The target is a DUF2004 domain-containing protein from an unclassified Hahella.

Target sequence: MGIDIFGQIDPNNLEKYYEGTVVINGVEVEVDLNLESDELEKGDFEVISTFVDSLESYANRAFSAISNDFDQGEESEAARFYLQHHLDAFSEEETKAVFGNTPINKESFMKALSLHRIGLYPEDEEAFAVFDVQFSADITHYLLAVVFNLAGQVTYISVES

Starting minibinder sequence: SLEELIERFFERIGNKNVASALKRERLRSEAKGFSPEEARAAFIEAALIQLKYLYWKTGDERYRRLYDEVAAAR

Predicted starting complex, target first:
Amino acid sequence: MGIDIFGQIDPNNLEKYYEGTVVINGVEVEVDLNLESDELEKGDFEVISTFVDSLESYANRAFSAISNDFDQGEESEAARFYLQHHLDAFSEEETKAVFGNTPINKESFMKALSLHRIGLYPEDEEAFAVFDVQFSADITHYLLAVVFNLAGQVTYISVES
Amino acid sequence: SLEELIERFFERIGNKNVASALKRERLRSEAKGFSPEEARAAFIEAALIQLKYLYWKTGDERYRRLYDEVAAAR
Repeated sequence: MGIDIFGQIDPNNLEKYYEGTVVINGVEVEVDLNLESDELEKGDFEVISTFVDSLESYANRAFSAISNDFDQGEESEAARFYLQHHLDAFSEEETKAVFGNTPINKESFMKALSLHRIGLYPEDEEAFAVFDVQFSADITHYLLAVVFNLAGQVTYISVES
Repeated sequence: SLEELIERFFERIGNKNVASALKRERLRSEAKGFSPEEARAAFIEAALIQLKYLYWKTGDERYRRLYDEVAAAR
């Protein structure tokens, strides 16, 4: 069995971890496959392959989910916390590195985010795929994690590390 | 251990999203070949940001108290 970005996956000698890269909107993004079981059924393999074929679409959906969450204001699940956490911790120099000389608002917040990594966890239906979005990795290790279920729906956003 | 304290706390709370995040952290540590000390540090950092986030979200002092205890003991 093969998925281009992961190479050959041998069901008789299944590894716990596979990784590769994909280009999304002109940017190279790390993708990994995380397995707990010794077995991967053909149906599971095809679900993974189908999801991987649509990563750009899911990435766009992940950014939309963050944007919509930010618009919730005080009801935000994660995006407002992510911003506030960093503003509380940032020096003036770090703030300038992330936001430049622009006012800090939704537009500058969303512009400062980039997709860092995509994790696939096919044995977890509720957290099948996790899109790790962040400010510059040179400045922070904290992530906005956008979590997709097996059906390709965003189930929640959290702040992770 | 501190890790067991953290795991028991989140089991009692029953927060499936946090449990999933902490499990993902353990899987990545294993996949990356972290030493036991590196894996422990990564797990504790993952737990600390979850506690801070949950306190921010809910105002529940149990999250803040555990955060302070874990941060002091790491």

All structures here are models, so every effect on binding is a prediction rather than a measurement.

The first design, L27M, outperforms the starting binder in silico. On the binder's second helix, L27 rests against the target's E36 and Y121. Methionine keeps these partners and also reaches target N34, probably because its longer, unbranched chain can stretch further across the surface. This design becomes the template.

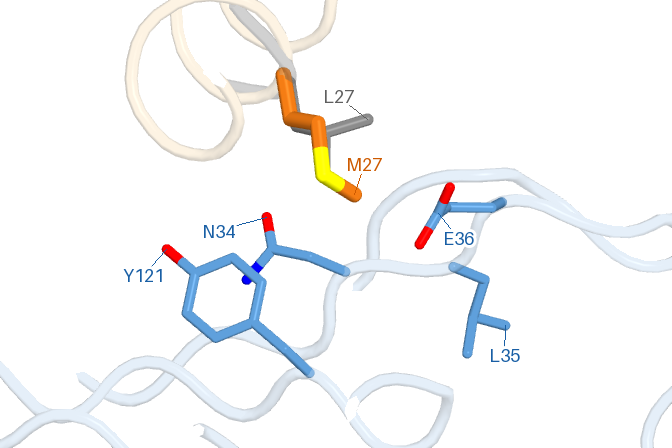
L27M beside target N34, E36 and Y121, with the old side chain in gray, the new one in orange and target residues in blue. Each close-up shows one of several predicted models, with close polar atoms joined by dashes; a bond that most other predictions lack is treated as absent in the text.

With E25Q/W56Y, computed binding stays about level. Position 25 only grazes target S161, whether charged or neutral. On the third helix, the smaller tyrosine holds on to target F81 but gives up the tryptophan's contact with R80, while binder R28 gains a salt bridge to target E30. These shifts may be minor or may cancel out, and the template is unchanged.

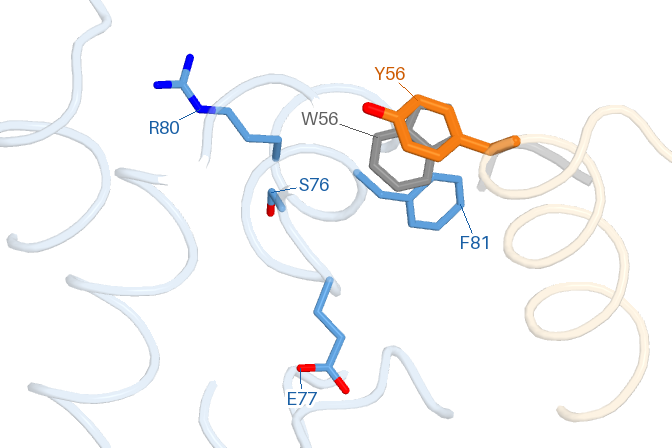
W56Y with target R80 and F81.

I49M is a poorer predicted binder than the template. I49, on the third helix, nestles against target F81, Y142, V159 and E160. Methionine trades F81 and E160 for S161, and binder Y53 picks up target V159. A flexible chain may fill this largely hydrophobic site less snugly than branched isoleucine does. The template keeps I49.

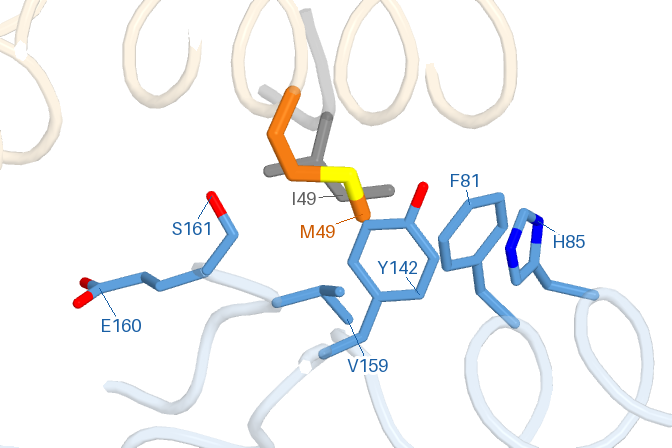
I49M among target F81, Y142, V159, E160 and S161.

Computed binding goes down sharply with S20Y/A46Y/I49M. Both tyrosines replace small residues that hardly reach the target: Y20 now lies against target D124, E126 and A127, and Y46 against E160. M49 retains target F81 this time, but it and binder A21 lose E160, and binder K52 stops packing against target H85. The rings may disturb the fit, although their effects cannot be separated from that of M49.

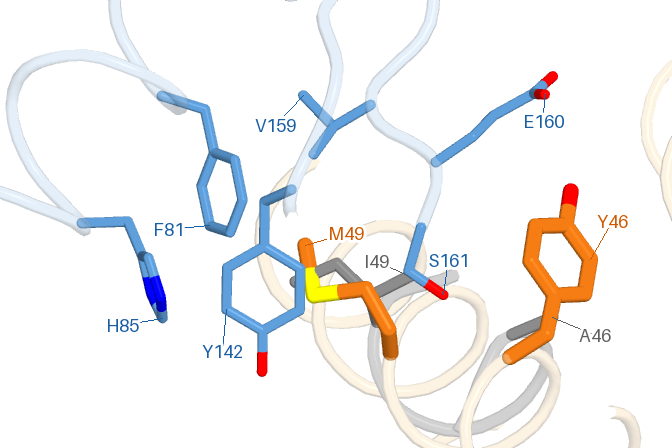
I49M and A46Y near target F81, Y142, V159 and E160.

The modelled interface deteriorates badly with E25Q/A46P/I49L. Positions 25 and 46 remain at the fringe, by target S161. Leucine at 49 loses target F81 and binder W56 loses R80, despite new hydrogen bonds from binder K57 to the backbone of target E75 and S76. Proline lacks the amide hydrogen that a helix normally uses, so distortion of the third helix could add to the poorer packing.

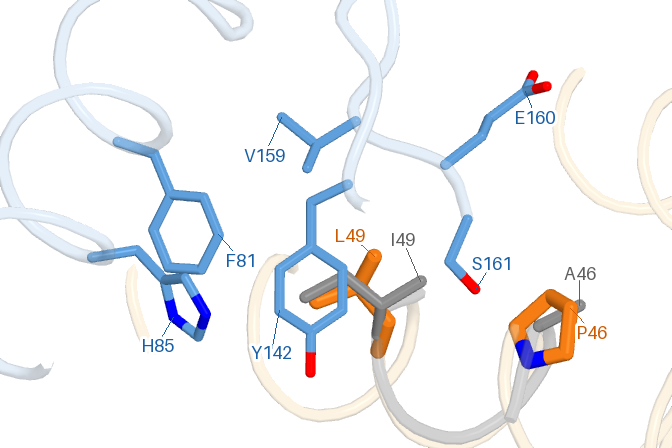
I49L and A46P near target F81, Y142, V159 and S161.

A21N/K32Y/I49M underperforms in silico. N21 sits against target E160 as alanine did, and Y32 only brushes target Y17, whereas the lysine brushed both Y17 and E19. M49 again loses target E160. Since I49M alone already lowers computed binding, the other substitutions need not be responsible.

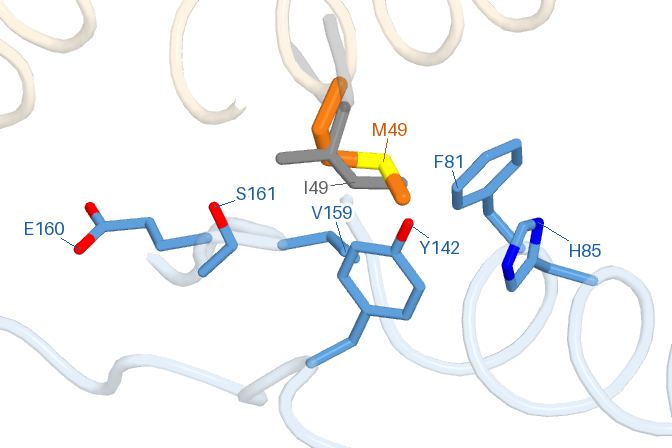
I49M with target F81, Y142, V159 and E160.

R8Y/M27L/W56Y is a poorer predicted binder. Position 8, on the first helix, has no stable contact with the target in either form. The restored leucine at 27 touches only target Y121, losing N34 and E36, and Y56 again loses R80. The reversion is the likeliest cause, given the earlier comparison of leucine and methionine. The template keeps M27.

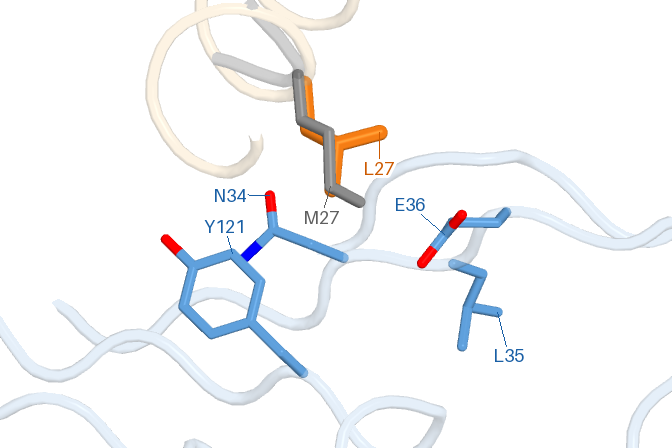
M27L beside target N34, E36 and Y121.

R24M on its own sends computed binding far down. From the second helix, R24 packs against target Y121 and V130, hydrogen-bonds to Y156 and forms a salt bridge with E160. Methionine preserves the packing and adds target A127, but can make neither polar interaction. Binder A21 also loses target E160, while S20 gains a hydrogen bond to target D124. Nonpolar bulk appears insufficient here without arginine's charged, hydrogen-bonding tip.

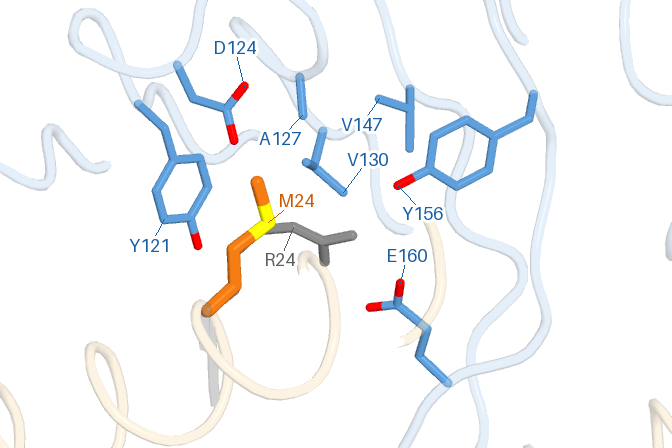
R24M among target Y121, A127, V130, Y156 and E160.

M27F/R28V underperforms the template by a wide margin in silico. Phenylalanine touches the same target residues as methionine, N34, E36 and Y121. Valine withdraws almost entirely from target R117, removing a close approach of positive charges that would seem unfavorable. The contacts therefore do not explain the result. A rigid ring at 27 or valine's low helix propensity might contribute.

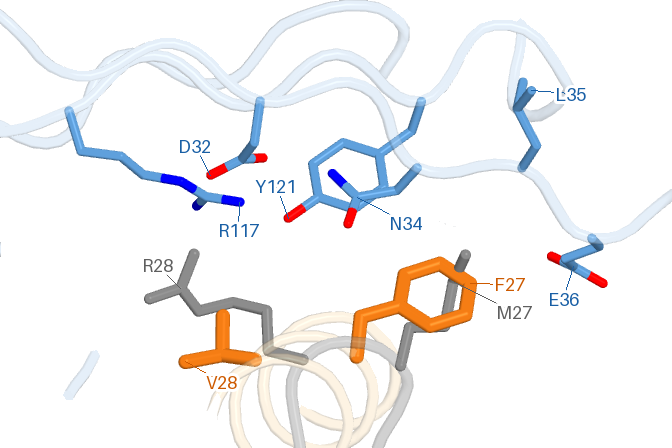
M27F and R28V near target N34, E36, R117 and Y121.

Computed binding goes down with N17F/W56F. On the second helix, F17 leans on target Y156 just as asparagine did. F56 keeps target F81 but not R80, a loss that was tolerated in the earlier E25Q/W56Y design. The contacts leave it unclear which phenylalanine is at fault.

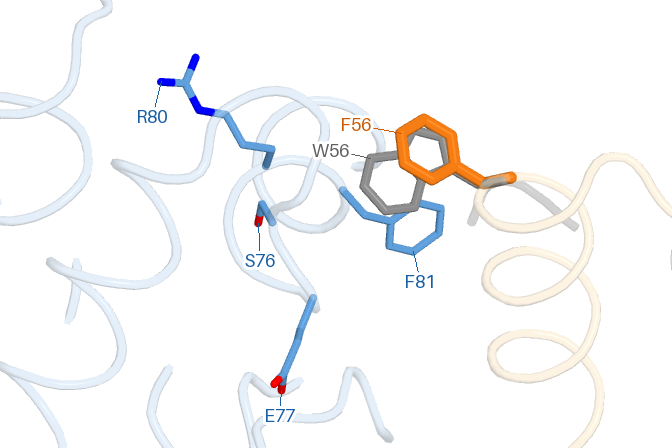
W56F with target R80 and F81.

R24E/K52R/Y53F is a much poorer predicted binder. E24 places a negative charge near target E160, where arginine formed a salt bridge, and loses V130 and Y156. R52 still hydrogen-bonds to target H85 but no longer packs against it. F53 adds target S158, yet lacks the hydroxyl that bonded to the backbone of target E77. The charge reversal is the leading suspect in view of R24M, though it is not isolated here.

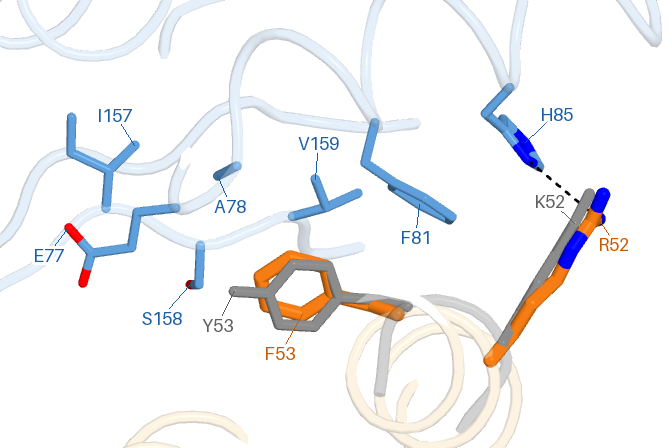
Y53F and K52R near target E77, F81, H85 and S158.

The modelled interface improves with N17K/A19L/E25M. K17 stays against target Y156 and adds a salt bridge to E77, a natural pairing for a long, positive side chain. L19 makes no lasting contact, and M25 only skims target S161. Elsewhere, binder K32 pairs with target E30 and binder Q50 hydrogen-bonds to target S158. K17 offers the most direct explanation, but the credit belongs to the group, and all three substitutions enter the template.

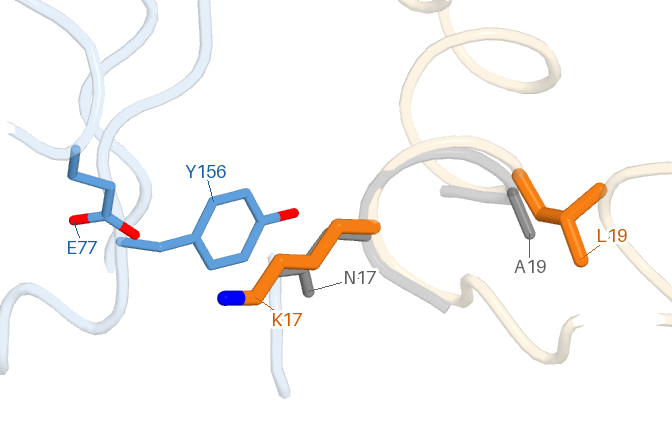
N17K and A19L, with target E77 and Y156.

With R24Y/E45K, computed binding drops steeply. Y24 retains only target Y121, losing V130 and the salt bridge to E160. On the third helix, K45 shifts the glutamate's hydrogen bond and packing from target Y142 to H141. Binder I49 and Y53 gain some packing, but K17 loses its bridge to target E77 and M27 loses N34. The result again fits a need for arginine at 24, although K45 may share the blame.

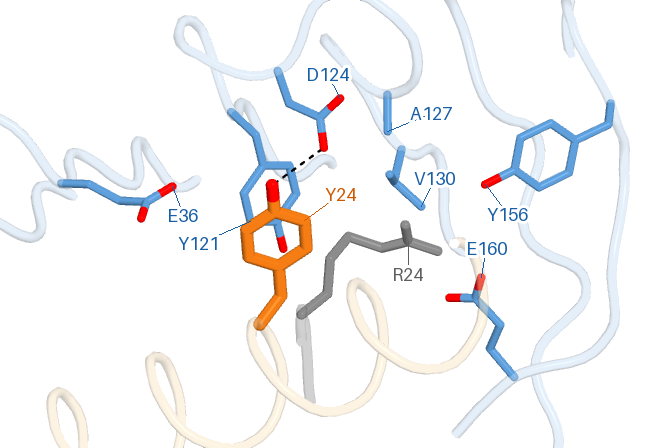
R24Y among target Y121, V130, Y156 and E160.

M27S/E45P underperforms heavily in silico. Serine appears too short to reach target N34, E36 and Y121, and proline gives up the hydrogen bond and close packing with target Y142. Binder K32, A46 and I49 also lose interactions with target Y17, S161 and V159, respectively. Both interface helices lose contacts, so either substitution could be costly.

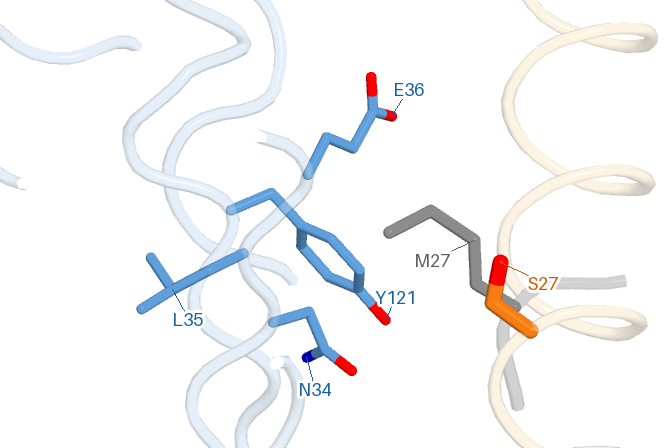
M27S beside target N34, E36 and Y121.

I49W/Y53L leaves computed binding essentially unchanged. Tryptophan keeps all of isoleucine's partners, adds target Y82 and hydrogen-bonds to the backbone of E160. L53 gives up target E77, including the backbone hydrogen bond, and settles against A78, F81 and V159. Binder K17 and K32 lose their salt bridges to target E77 and E30. The site evidently can hold a large ring in this combination, with gains perhaps offset by losses. The template stays as it is.

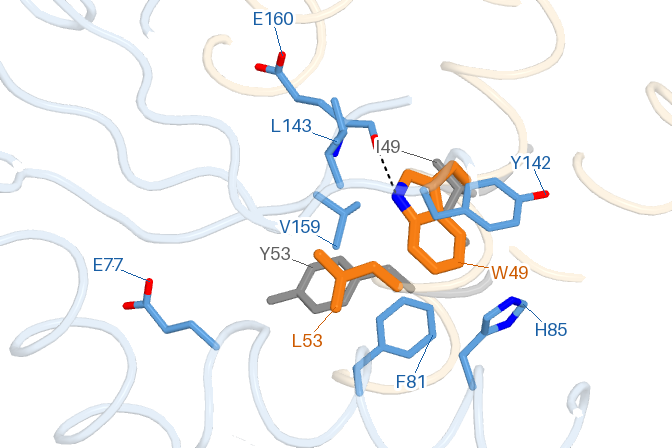
I49W and Y53L among target E77, F81, H85, Y142, V159 and E160.

R24Q/K32Y/I49P is a far poorer predicted binder, and it cannot be placed on the target with any confidence. The new contacts are therefore unknown. The design removes R24's salt bridge to target E160, K32's bridges to target E19 and E30, and the isoleucine that fills the site by target F81, while putting proline into a helix. Several of these changes could plausibly act together.

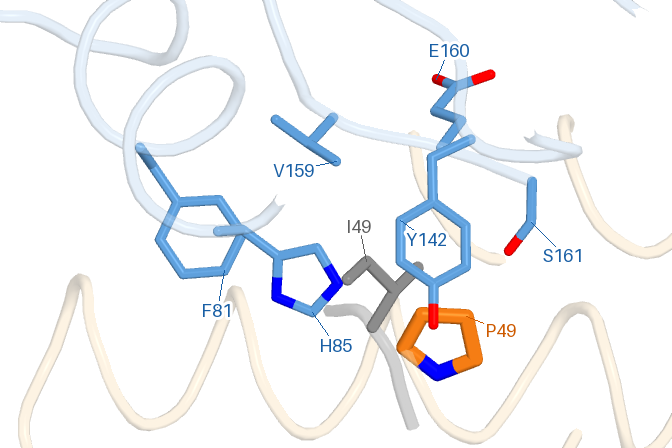
I49P with target F81, H85, Y142 and V159.

Computed binding goes up with E45D/A46L. E45 engaged target Y142, whereas the shorter aspartate hydrogen-bonds to H141, Y142 and S161 and packs against both rings. L46 exchanges alanine's backbone hydrogen bond to target S161 for packing on E160. Binder I49 lets go of target V159 and E160, and K57 gains a hydrogen bond to the backbone of target S76. The shorter acid may sit better among these polar groups, but neither substitution is tested alone. Both are carried into the template.

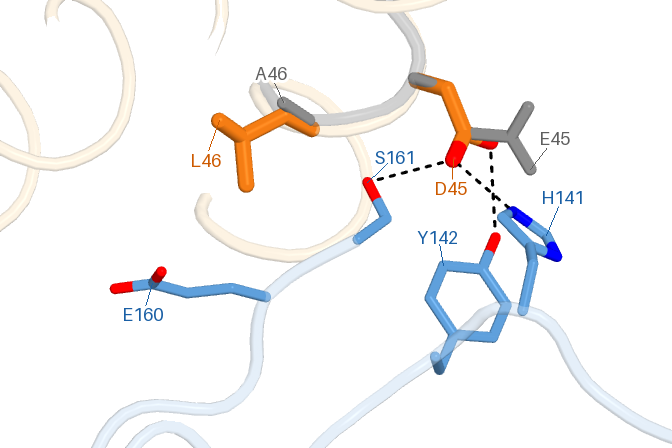
E45D and A46L beside target H141, Y142, E160 and S161.

K52H performs about as well as the template in silico. Histidine keeps the packing on target F81 but loses lysine's hydrogen bond and packing with H85. That interaction seems to contribute little, and the template retains K52.

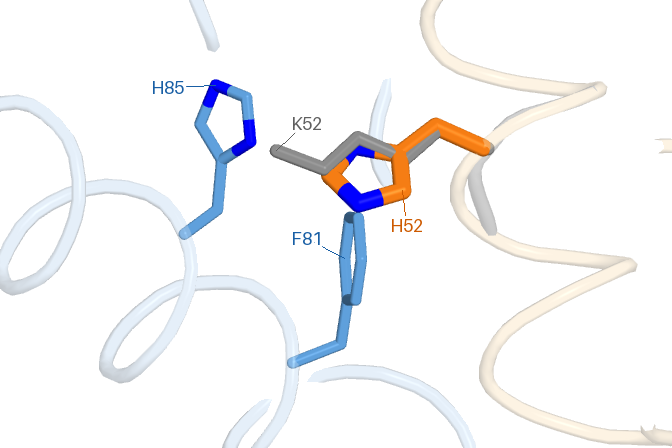
K52H with target F81 and H85.

K57E makes no appreciable difference to computed binding. Glutamate cannot donate lysine's hydrogen bond to the backbone of target S76 and makes only glancing contact there. Tolerance of a charge reversal suggests that this position is peripheral, and K57 stays.

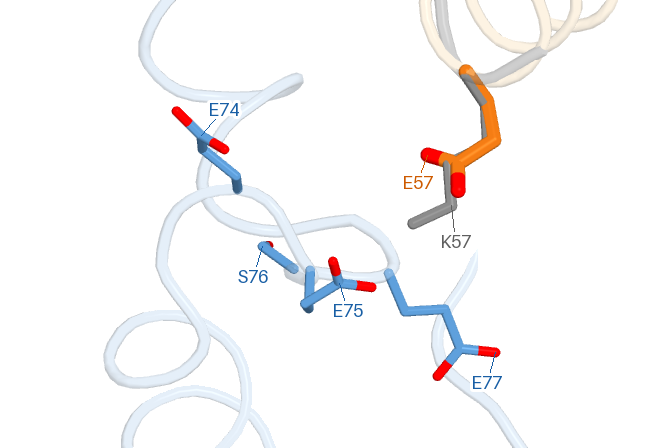
K57E near target E75, S76 and E77.

The best design overall is the E45D/A46L template, which carries N17K/A19L/E25M/L27M/E45D/A46L relative to the start. It far outperforms the starting binder in silico, and its interface is modelled with confidence.

Final sequence: SLEELIERFFERIGNKKVLSALKRMRMRSEAKGFSPEEARAAFIDLALIQLKYLYWKTGDERYRRLYDEVAAAR

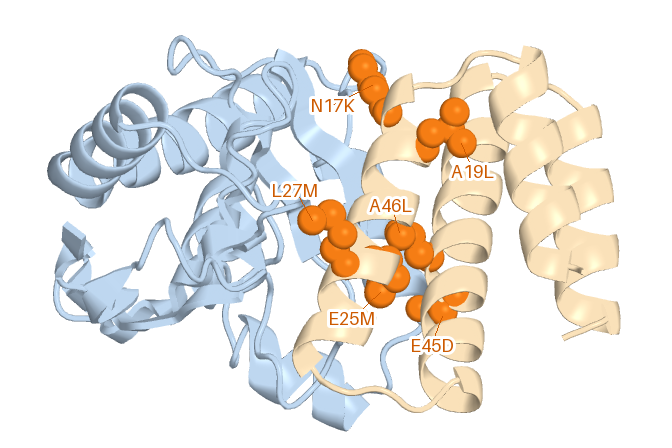
The final complex, with the target in pale blue, the binder in pale orange and side chains that differ from the start as orange spheres.

The predictions favor a binder that combines charge pairing along its second helix with hydrophobic packing and hydrogen bonds along its third. On the second helix, the clearest preference is arginine at 24, lying across target Y121 and V130 and pairing with E160. Methionine is favored at 27, spanning target N34, E36 and Y121. Lysine at 17, paired with target E77, is supported as part of a group, and binder K23, R28 and K32 complement target E36, D32 and E19.

On the third helix, the models favor isoleucine at 49 against target F81, H85 and Y142, with tryptophan tolerated alongside L53. They also favor aspartate at 45 with leucine at 46, engaging target H141, Y142, E160 and S161. Binder positions 52, 53 and 56 surround target F81 and accept some variation, as does the outlying position 57.

The predictions argue against replacing R24, shortening M27, using methionine at 49 and, less directly, putting proline in the third helix. Added bulk is no guarantee either, since designs with new aromatic rings at 17, 20, 27 or 46 all have lower computed binding, though always alongside other substitutions.